Researcher: The target is a bacterial ASCH domain-containing protein.

Target sequence: MKALSIQPFYATMIAMGCKWIELRSWKTDYRGWILICASTARNKFERTSLMNGHAIAIAELADIRKYNDETDRADAFLYDDETFEGYSWIFNRVIPIVPFPVKGKLHLFEVERELDDLEAIDIDYDTKQYDVDVATWWKENGFIENLDIFGEE

Starting binder sequence: MTAEEIIAEIERRGITSNEEIQVFLLLKLRRFIREEYETSESPEAARARIRAARREVVRAVRVLEEAAQ

Predicted structure:
Amino acid sequence: MKALSIQPFYATMIAMGCKWIELRSWKTDYRGWILICASTARNKFERTSLMNGHAIAIAELADIRKYNDETDRADAFLYDDETFEGYSWIFNRVIPIVPFPVKGKLHLFEVERELDDLEAIDIDYDTKQYDVDVATWWKENGFIENLDIFGEE
Amino acid sequence: MTAEEIIAEIERRGITSNEEIQVFLLLKLRRFIREEYETSESPEAARARIRAARREVVRAVRVLEEAAQ
């Protein structure tokens, strides 16, 4: 299936439903499900440690449009002092999956998995605590470490 | 919620692990989004405040990145 490599913090935001616009200088005619992969690319602070080198979710690519600074900046998490010219990739659905190792590549790439090969993480998707339950599942299954802050919520 | 308030809370809780800081930011943002949709007078008002919260998270991340140099 099609896959996209994203910096770990932003890939995790997509998996938790916090982010649905990703910025790229390039576009594709493809629409549909893509595998969201946390890259191993260095980002000095926090964005390089979360589940890096893993596929962590599938997201439905619904649209690609020209970047609009008035509507897209905040939703894409672009810094206030940065400029961007290119395309906004719009995701309308996300399903977190049991993470598995993926060697990321530039652009949209192929991973030898089908939708039927993927396992949605085992949580109650009808709960109001979906985000907490996703993060708790990651901790309990060894994908996120040192998360004492979850046990007290 | 402001970047300054987020960073102060991270410091007050004694959260020093990069992984814990990232998860804390994600949970705080997700909870804010949920609460805004439950309490806001309109979807438009909720979206505006959520956009503002996203900007503050980005500012917090940048401050923490620079401090980690």
């Amino acid at each position: 299936m099609k896959a996209l490599s994203i910096q770990p913090f932003y890939a995790t935001m997509i998996a938790m439903g916090c982010k649905w616009i990703e910025l790229r200088s390039w576009k594709t005619d493809y629409r549909g499900w893509i595998l969201i992969c946390a890259s191993t690319a260095r980002n000095k602070f926090e964005r390089t440690s979360l589940m890096n080198g893993h596929a962590i979710a599938i997201a439905e690519l619904a649209d690609i449009r020209k970047y609009n600074d008035e509507t897209d900046r905040a939703d894409a998490f672009l810094y206030d002092d940065e400029t961007f010219e290119g395309y906004s990739w719009i995701f309308n659905r996300v399903i977190p999956i049991v993470p598995f190792p993926v060697k990321g590549k530039l652009h949209l790439f192929e991973v030898e998995r089908e939708l039927d090969d993927l396992e949605a993480i085992d949580i109650d998707y009808d709960t109001k605590q979906y985000d907490v339950d996703v993060a708790t599942w990651w901790k309990e299954n060894g994908f996120i470490e040192n998360l004492d802050i979850f046990g007290e919520e | 919620m402001t970047a300054e308030e987020i960073i102060a809370e991270i410091e007050r809780r004694g959260i020093t692990s990069n992984e814990e800081i990232q998860v804390f930011l994600l949970l705080k943002l997700r909870r804010f989004i949920r609460e805004e949709y439950e309490t806001s007078e309109s979807p438009e008002a909720a979206r505006a405040r959520i956009r503002a919260a996203r900007r503050e998270v980005v500012r917090a991340v940048r401050v923490l990145e620079e401090a980690a140099q």

Modeller: Every structure and binding outcome here is a computed prediction, and none is measured.

Researcher: Binder V61, on helix 3, rests against target F9 and F45. Does V61M send binding up, down, or leave it flat?

Modeller: Up, by a large predicted margin, so this mutant becomes the baseline. Methionine keeps target F9 and trades F45 for Y10 and M13. Its longer, flexible side chain probably fits this hydrophobic patch better than valine does.

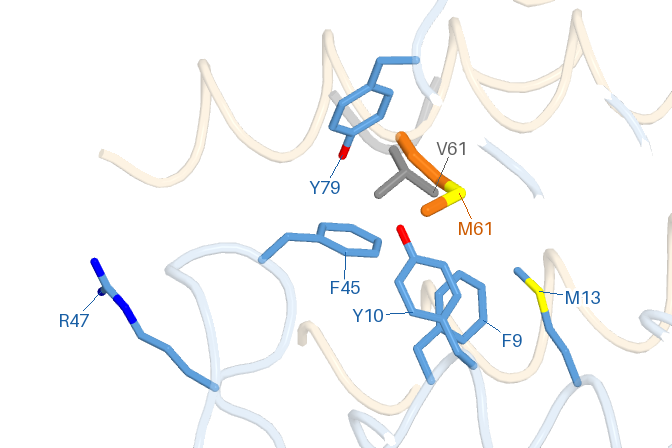
V61M near target F9, Y10, M13 and F45, with the old side chain gray, the new one orange and target residues blue. Only one of the repeated predictions is pictured each time, with dashes for its possible hydrogen bonds; a bond that most other predictions lack is treated as absent in the text.

Researcher: On helix 2, binder E19 touches target L50, I144 and the like-charged E145, whose backbone it hydrogen-bonds. Binder L27 meets target D131 and F150. Does E19R/L27Y improve affinity?

Modeller: No, predicted affinity drops. Arginine removes the charge repulsion but loses the backbone bond, while tyrosine exchanges target F150 for V132. Either loss could be responsible.

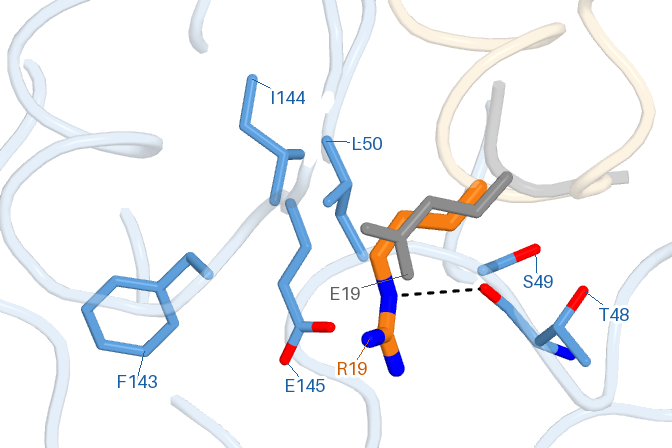
E19R beside target L50, I144 and E145.

Researcher: Also on helix 2, binder E20 grazes target N146 and I149, and binder Q22 lies against target F9, F45 and L50. True or false: E20Y/Q22E boosts affinity.

Modeller: False; computed affinity falls sharply. Tyrosine meets target N146. Glutamate keeps F9 and hydrogen-bonds to target T48, but leaves F45 and L50. A charge in those nonpolar surroundings may be costly, though neither mutation is tested alone.

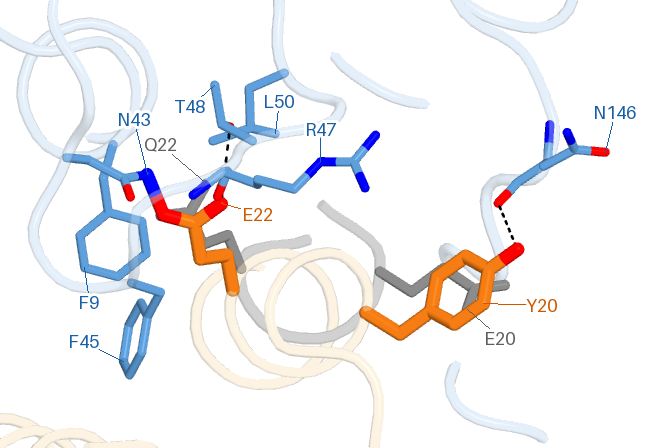
E20Y/Q22E with target F9, F45, T48, L50 and N146.

Researcher: Binder N18, at the start of helix 2, touches target T48, and its neighbour E19 bonds to the backbone of target E145. Does N18P/E19L strengthen or weaken the complex?

Modeller: It weakens the modelled complex. Proline contacts target F45, and leucine lies along target T48, S49, L50 and I144. That packing may not repay the lost hydrogen bond, or proline may alter the start of the helix.

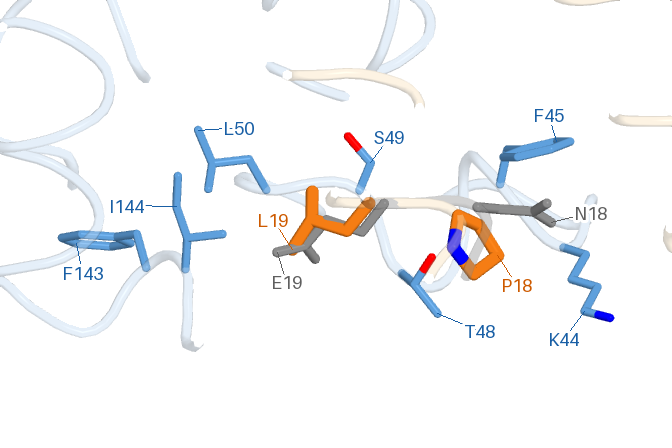
N18P/E19L among target F45, T48, S49, L50 and I144.

Researcher: Binder E9 on helix 1 sits near the like-charged target E153, which forms a salt bridge with binder R31 on helix 2. Is E9W/R31Q worth synthesizing for tighter binding?

Modeller: No, it is expected to bind worse. Neither new residue holds a steady target contact, and binder M61 loses target Y10. Giving up the salt bridge plausibly outweighs any relief from repulsion, although the tryptophan could contribute.

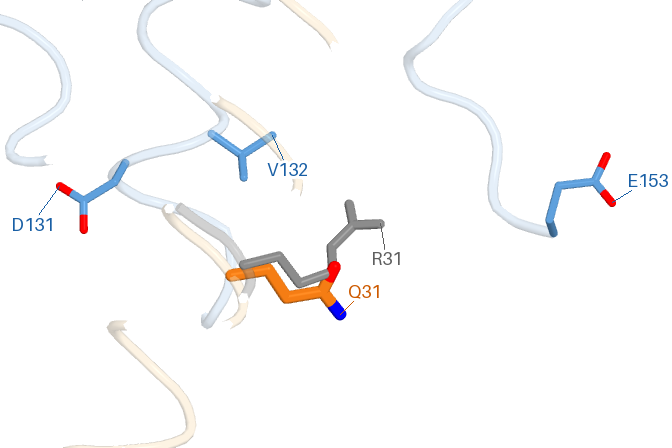
R31Q near target D131, V132 and E153.

Researcher: Binder R51 on helix 3 leans on target A74. Does R51W compromise recognition?

Modeller: Yes, predicted recognition suffers. Tryptophan still touches A74, so the contacts don't explain the drop. Positive charge may be useful near this acidic stretch of the target.

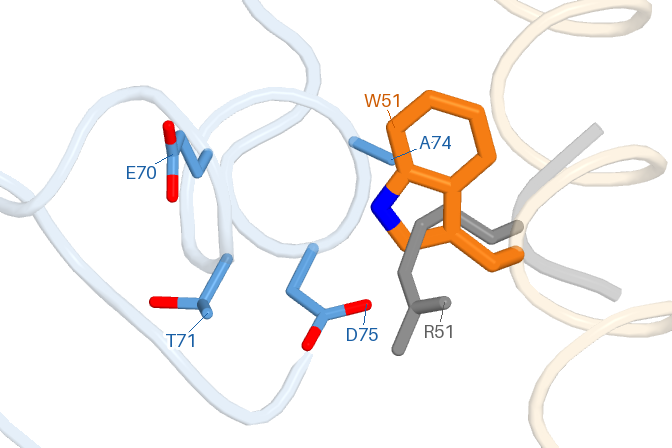
R51W beside target E70, A74 and D75.

Researcher: Binder V23 on helix 2 nestles against target I149 and F150. Up, down, or flat for V23T?

Modeller: Down, steeply, in the prediction. Threonine keeps F150 and hydrogen-bonds to target S49, but both it and binder I15 lose target I149. Binder R51 and R54 also leave target A74. Threonine is about valine's size, so the likely trouble is a hydroxyl in a hydrophobic site.

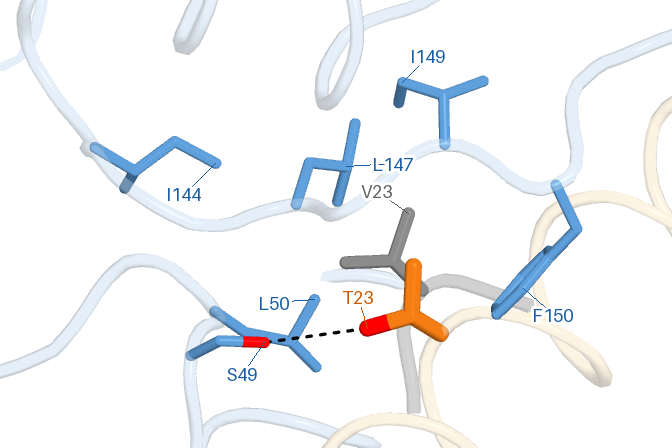
V23T with target S49, I149 and F150.

Researcher: Binder L26, midway along helix 2, contacts target F9, T12 and M13. Can you tell me whether L26D improves affinity?

Modeller: It doesn't; predicted affinity is far lower. The mutant has no reliable placement on the target, so its contacts are unknown. Burying aspartate here would probably strip water from its charge without supplying a partner.

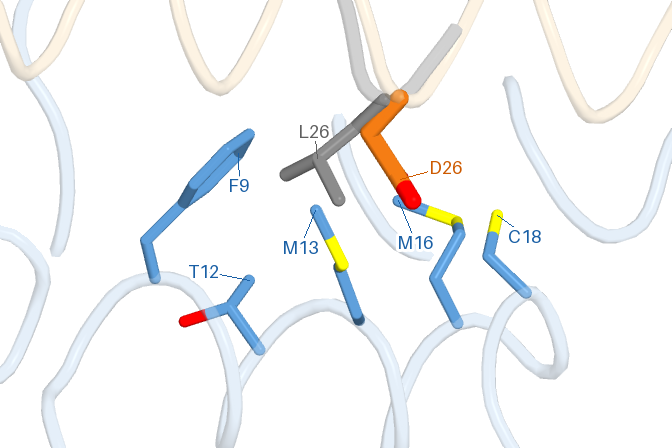
L26D laid onto the earlier design's pose, near target F9, T12 and M13.

Researcher: Binder R54 on helix 3 forms a salt bridge with target D75, bonds to the backbone of target C18, and touches A74 and F77. True or false: R54N raises affinity.

Modeller: True, predicted affinity rises, and R54N joins V61M in the baseline. Asparagine retains the packing and hydrogen-bonds to target D75 and the A74 backbone, while binder I33 gains target C18. A compact polar residue seems able to satisfy this site without a charge.

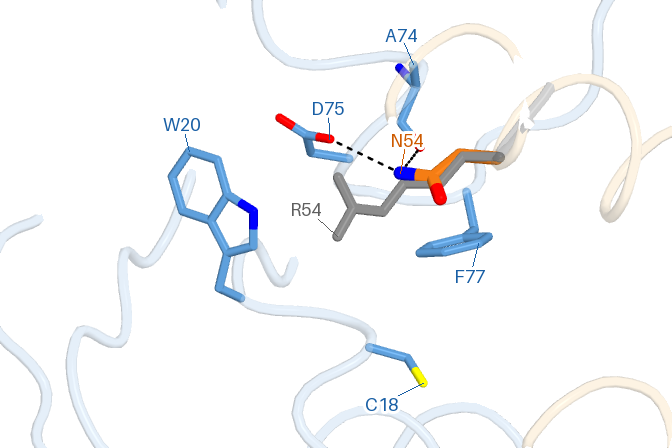
R54N among target C18, A74, D75 and F77.

Researcher: Binder R13 on helix 1 pairs with the charge of target E152, and binder E38 on helix 2 brushes target K128. Does R13Y/E38K strengthen or weaken the complex?

Modeller: Neither, as modelled. Tyrosine only skims target I149 and E153, lysine finds no lasting partner, and binder M61 picks up target F45. The salt bridge looks dispensable, unless the mutations offset each other.

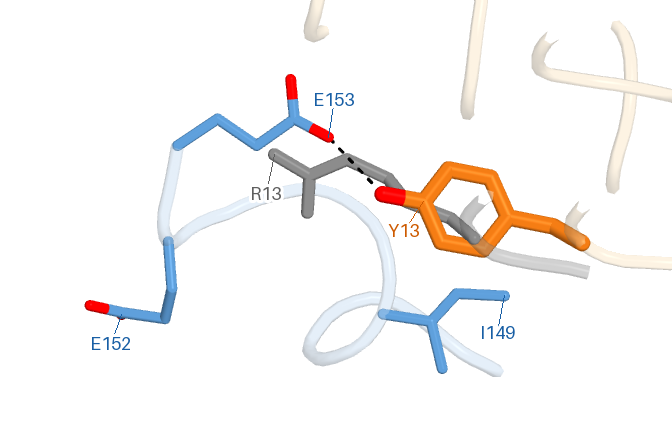
R13Y near target I149, E152 and E153.

Researcher: Is R13Y alone, again replacing the partner of target E152, worth making for tighter binding?

Modeller: Probably not; predicted binding looks unchanged. Tyrosine now reaches target F150, as does binder I15, but binder L27 loses it. Contacts seem to be redistributed without net gain, and R13 stays.

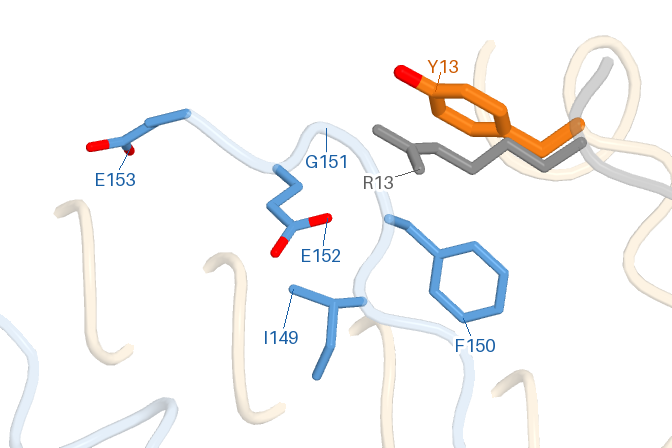
R13Y beside target F150 and E152.

Researcher: Binder R59 on helix 3 makes a salt bridge with target D80. Does R59K compromise recognition?

Modeller: No, computed recognition is essentially unaffected. Lysine keeps the positive charge but scarcely reaches D80, suggesting that this particular bridge contributes little.

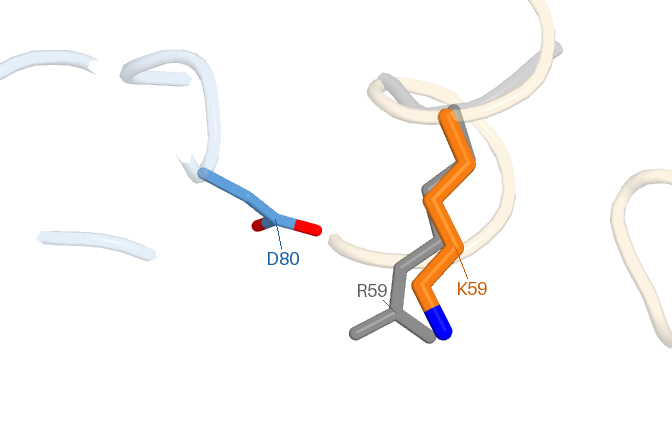
R59K next to target D80.

Researcher: Binder N54 hydrogen-bonds to target D75 and the A74 backbone, and touches F77. Is binding up, down, or flat with N54K?

Modeller: Flat in the prediction, so asparagine stays. Lysine forms a salt bridge with target D75, bonds to the C18 backbone, and contacts W20, A74 and F77. Binder R51 also pairs with D75. Different polar arrangements apparently serve here, though the contacts don't reveal why arginine fares less well.

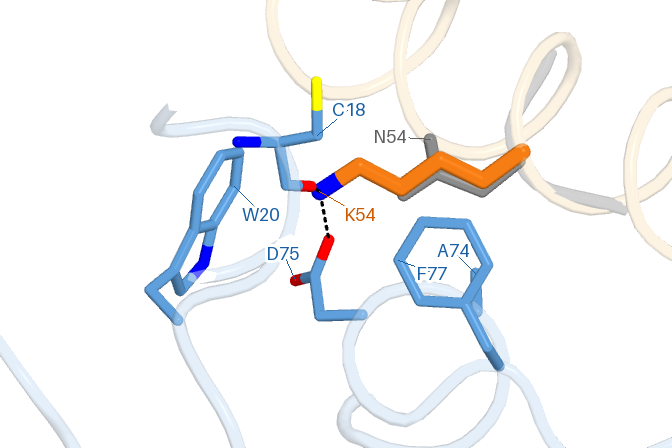
N54K with target C18, W20, A74, D75 and F77.

Researcher: Binder E19 contacts target L50, I144 and E145, while binder M61 sits against target F9 and Y10. Does E19L/M61I improve affinity?

Modeller: No, modelled affinity is steady. Leucine keeps only L50, isoleucine keeps only F9, and binder L64 gains target F45. Neither the E145 backbone bond nor the Y10 contact appears essential, although one mutation could be masking the other.

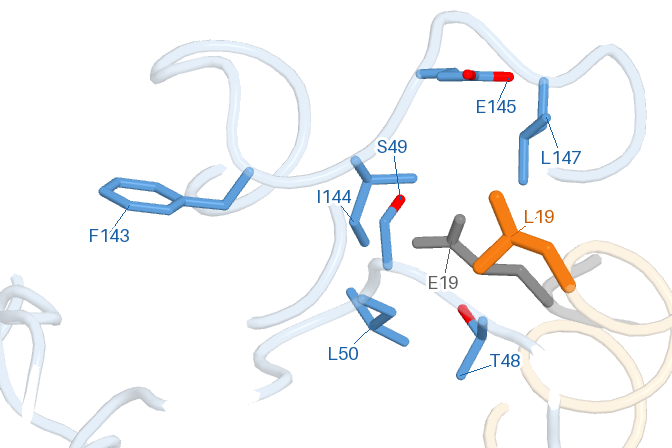
E19L near target L50, I144 and E145.

Researcher: Back to binder N54, with its hydrogen bonds to target A74 and D75. True or false: N54M boosts affinity.

Modeller: False; predicted affinity drops a long way. The binder shifts, with methionine against target M13, C18 and F77. Binder L26 loses target M13, and binder L29 loses target C18 and F77. Arginine, asparagine and lysine all offer D75 a polar partner from this position, which may help hold the binder in place.

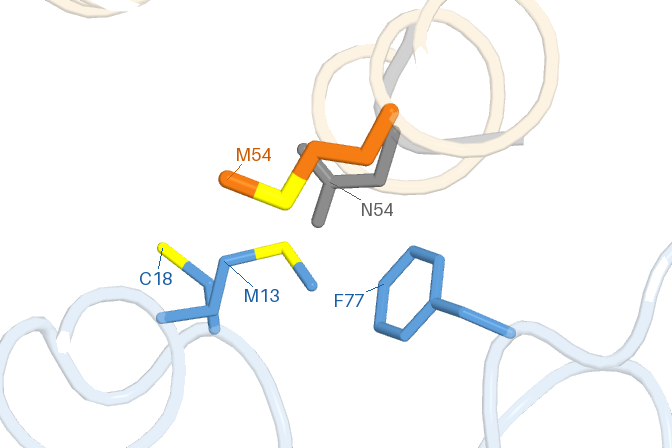
N54M with the old binder laid onto the new pose, beside target M13, C18 and F77.

Researcher: Binder R31 now makes only glancing contact with target D131, E152 and E153. Does R31D strengthen or weaken the complex?

Modeller: It greatly weakens the predicted complex. Aspartate lands near target D131, and repulsion from this acidic cluster is the likely cause. That fits the earlier decline with E9W/R31Q: a residue's charge can matter even when it hardly makes contact.

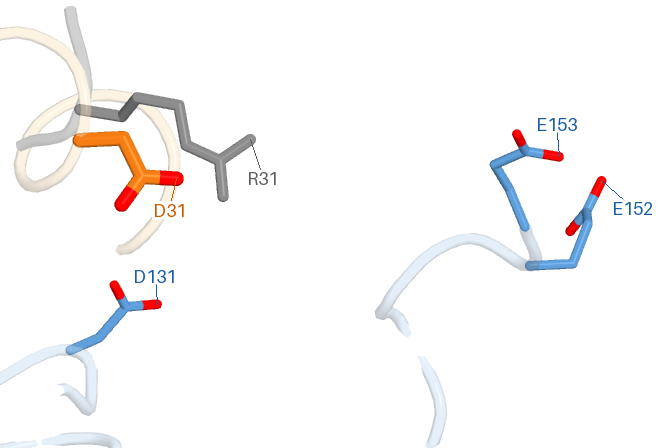
R31D near target D131, E152 and E153.

Researcher: Binder L26 touches target F9, T12 and M13, and binder V58 on helix 3 lies against target F77 and Y79. Is L26I/V58T worth synthesizing for tighter binding?

Modeller: Yes, likely so: predicted binding improves, and both mutations enter the baseline. Isoleucine keeps leucine's partners and adds target M16, while threonine retains both aromatic neighbours. A better fit at position 26 is plausible, but neither mutation can take the credit alone.

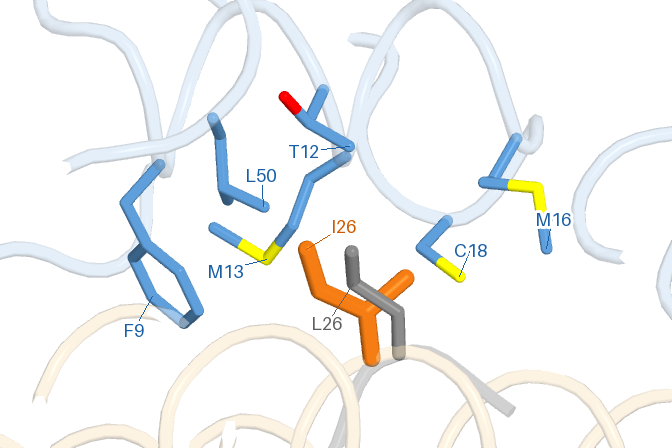
L26I among target F9, T12, M13 and M16.

Researcher: Binder I26 now spans target F9, T12, M13 and M16, whereas binder A45 on helix 3 has no stable target contact. Does I26A/A45E compromise recognition?

Modeller: No, predicted recognition is about the same. Alanine keeps only M16, and glutamate finds no partner. Binder F24 gains target I149 and binder L27 gains M16, which may compensate. Position 26 seems to tolerate shrinking much better than it tolerates a negative charge.

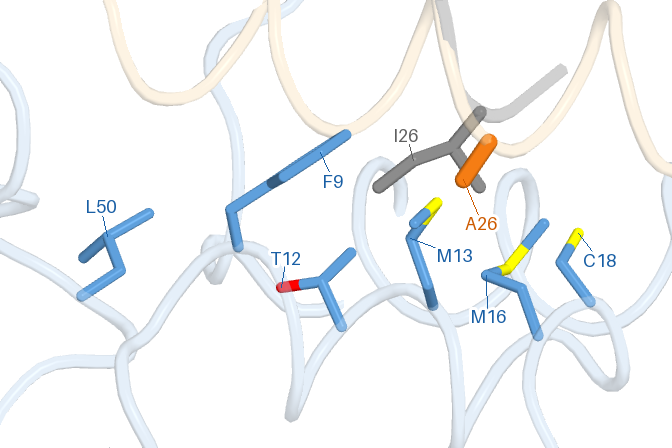
I26A with target F9, T12, M13 and M16.

Researcher: Which design comes out best overall?

Modeller: The one carrying L26I/R54N/V58T/V61M, which is predicted to bind far better than the starting binder.

Final sequence: MTAEEIIAEIERRGITSNEEIQVFLILKLRRFIREEYETSESPEAARARIRAANREVTRAMRVLEEAAQ

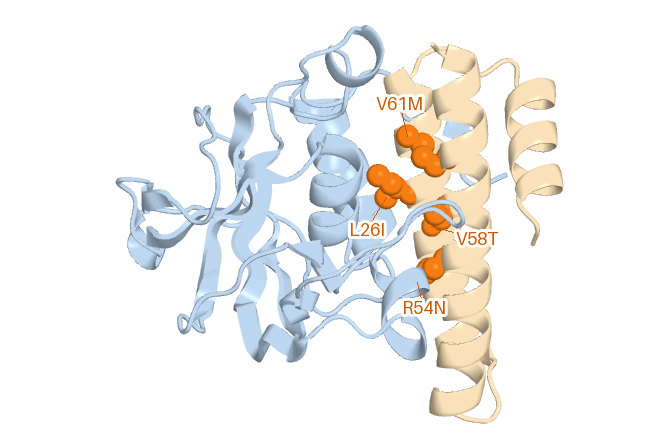
The final complex, with the target pale blue, the binder pale orange and the side chains of L26I/R54N/V58T/V61M as orange spheres.

Researcher: What does this target want from a binder?

Modeller: The predictions favor nonpolar side chains from helices 2 and 3 over the patch around target F9. At binder position 61, methionine does far better than valine, and isoleucine holds level alongside E19L. Position 26 accepts leucine, and also isoleucine or alanine in double mutants. Position 23, facing the target's I144 to F150 region, prefers valine to its polar lookalike, threonine.

Around that core, they favor polar complementarity. Binder position 54 does best with asparagine or lysine, each engaging target D75 while resting on F77. Nearby, valine or threonine at 58 covers target F77 and Y79. Arginine at binder position 31 suits the target's acidic D131, E152 and E153, and arginine beats tryptophan at 51. The salt bridges from binder R13 and R59 appear less important.

The predictions argue against aspartate at 26 or 31, threonine at 23 and methionine at 54, and less certainly against glutamate at 22. An added hydrogen bond or contact is no guarantee of better computed binding when the side chain's polarity is at odds with its surroundings.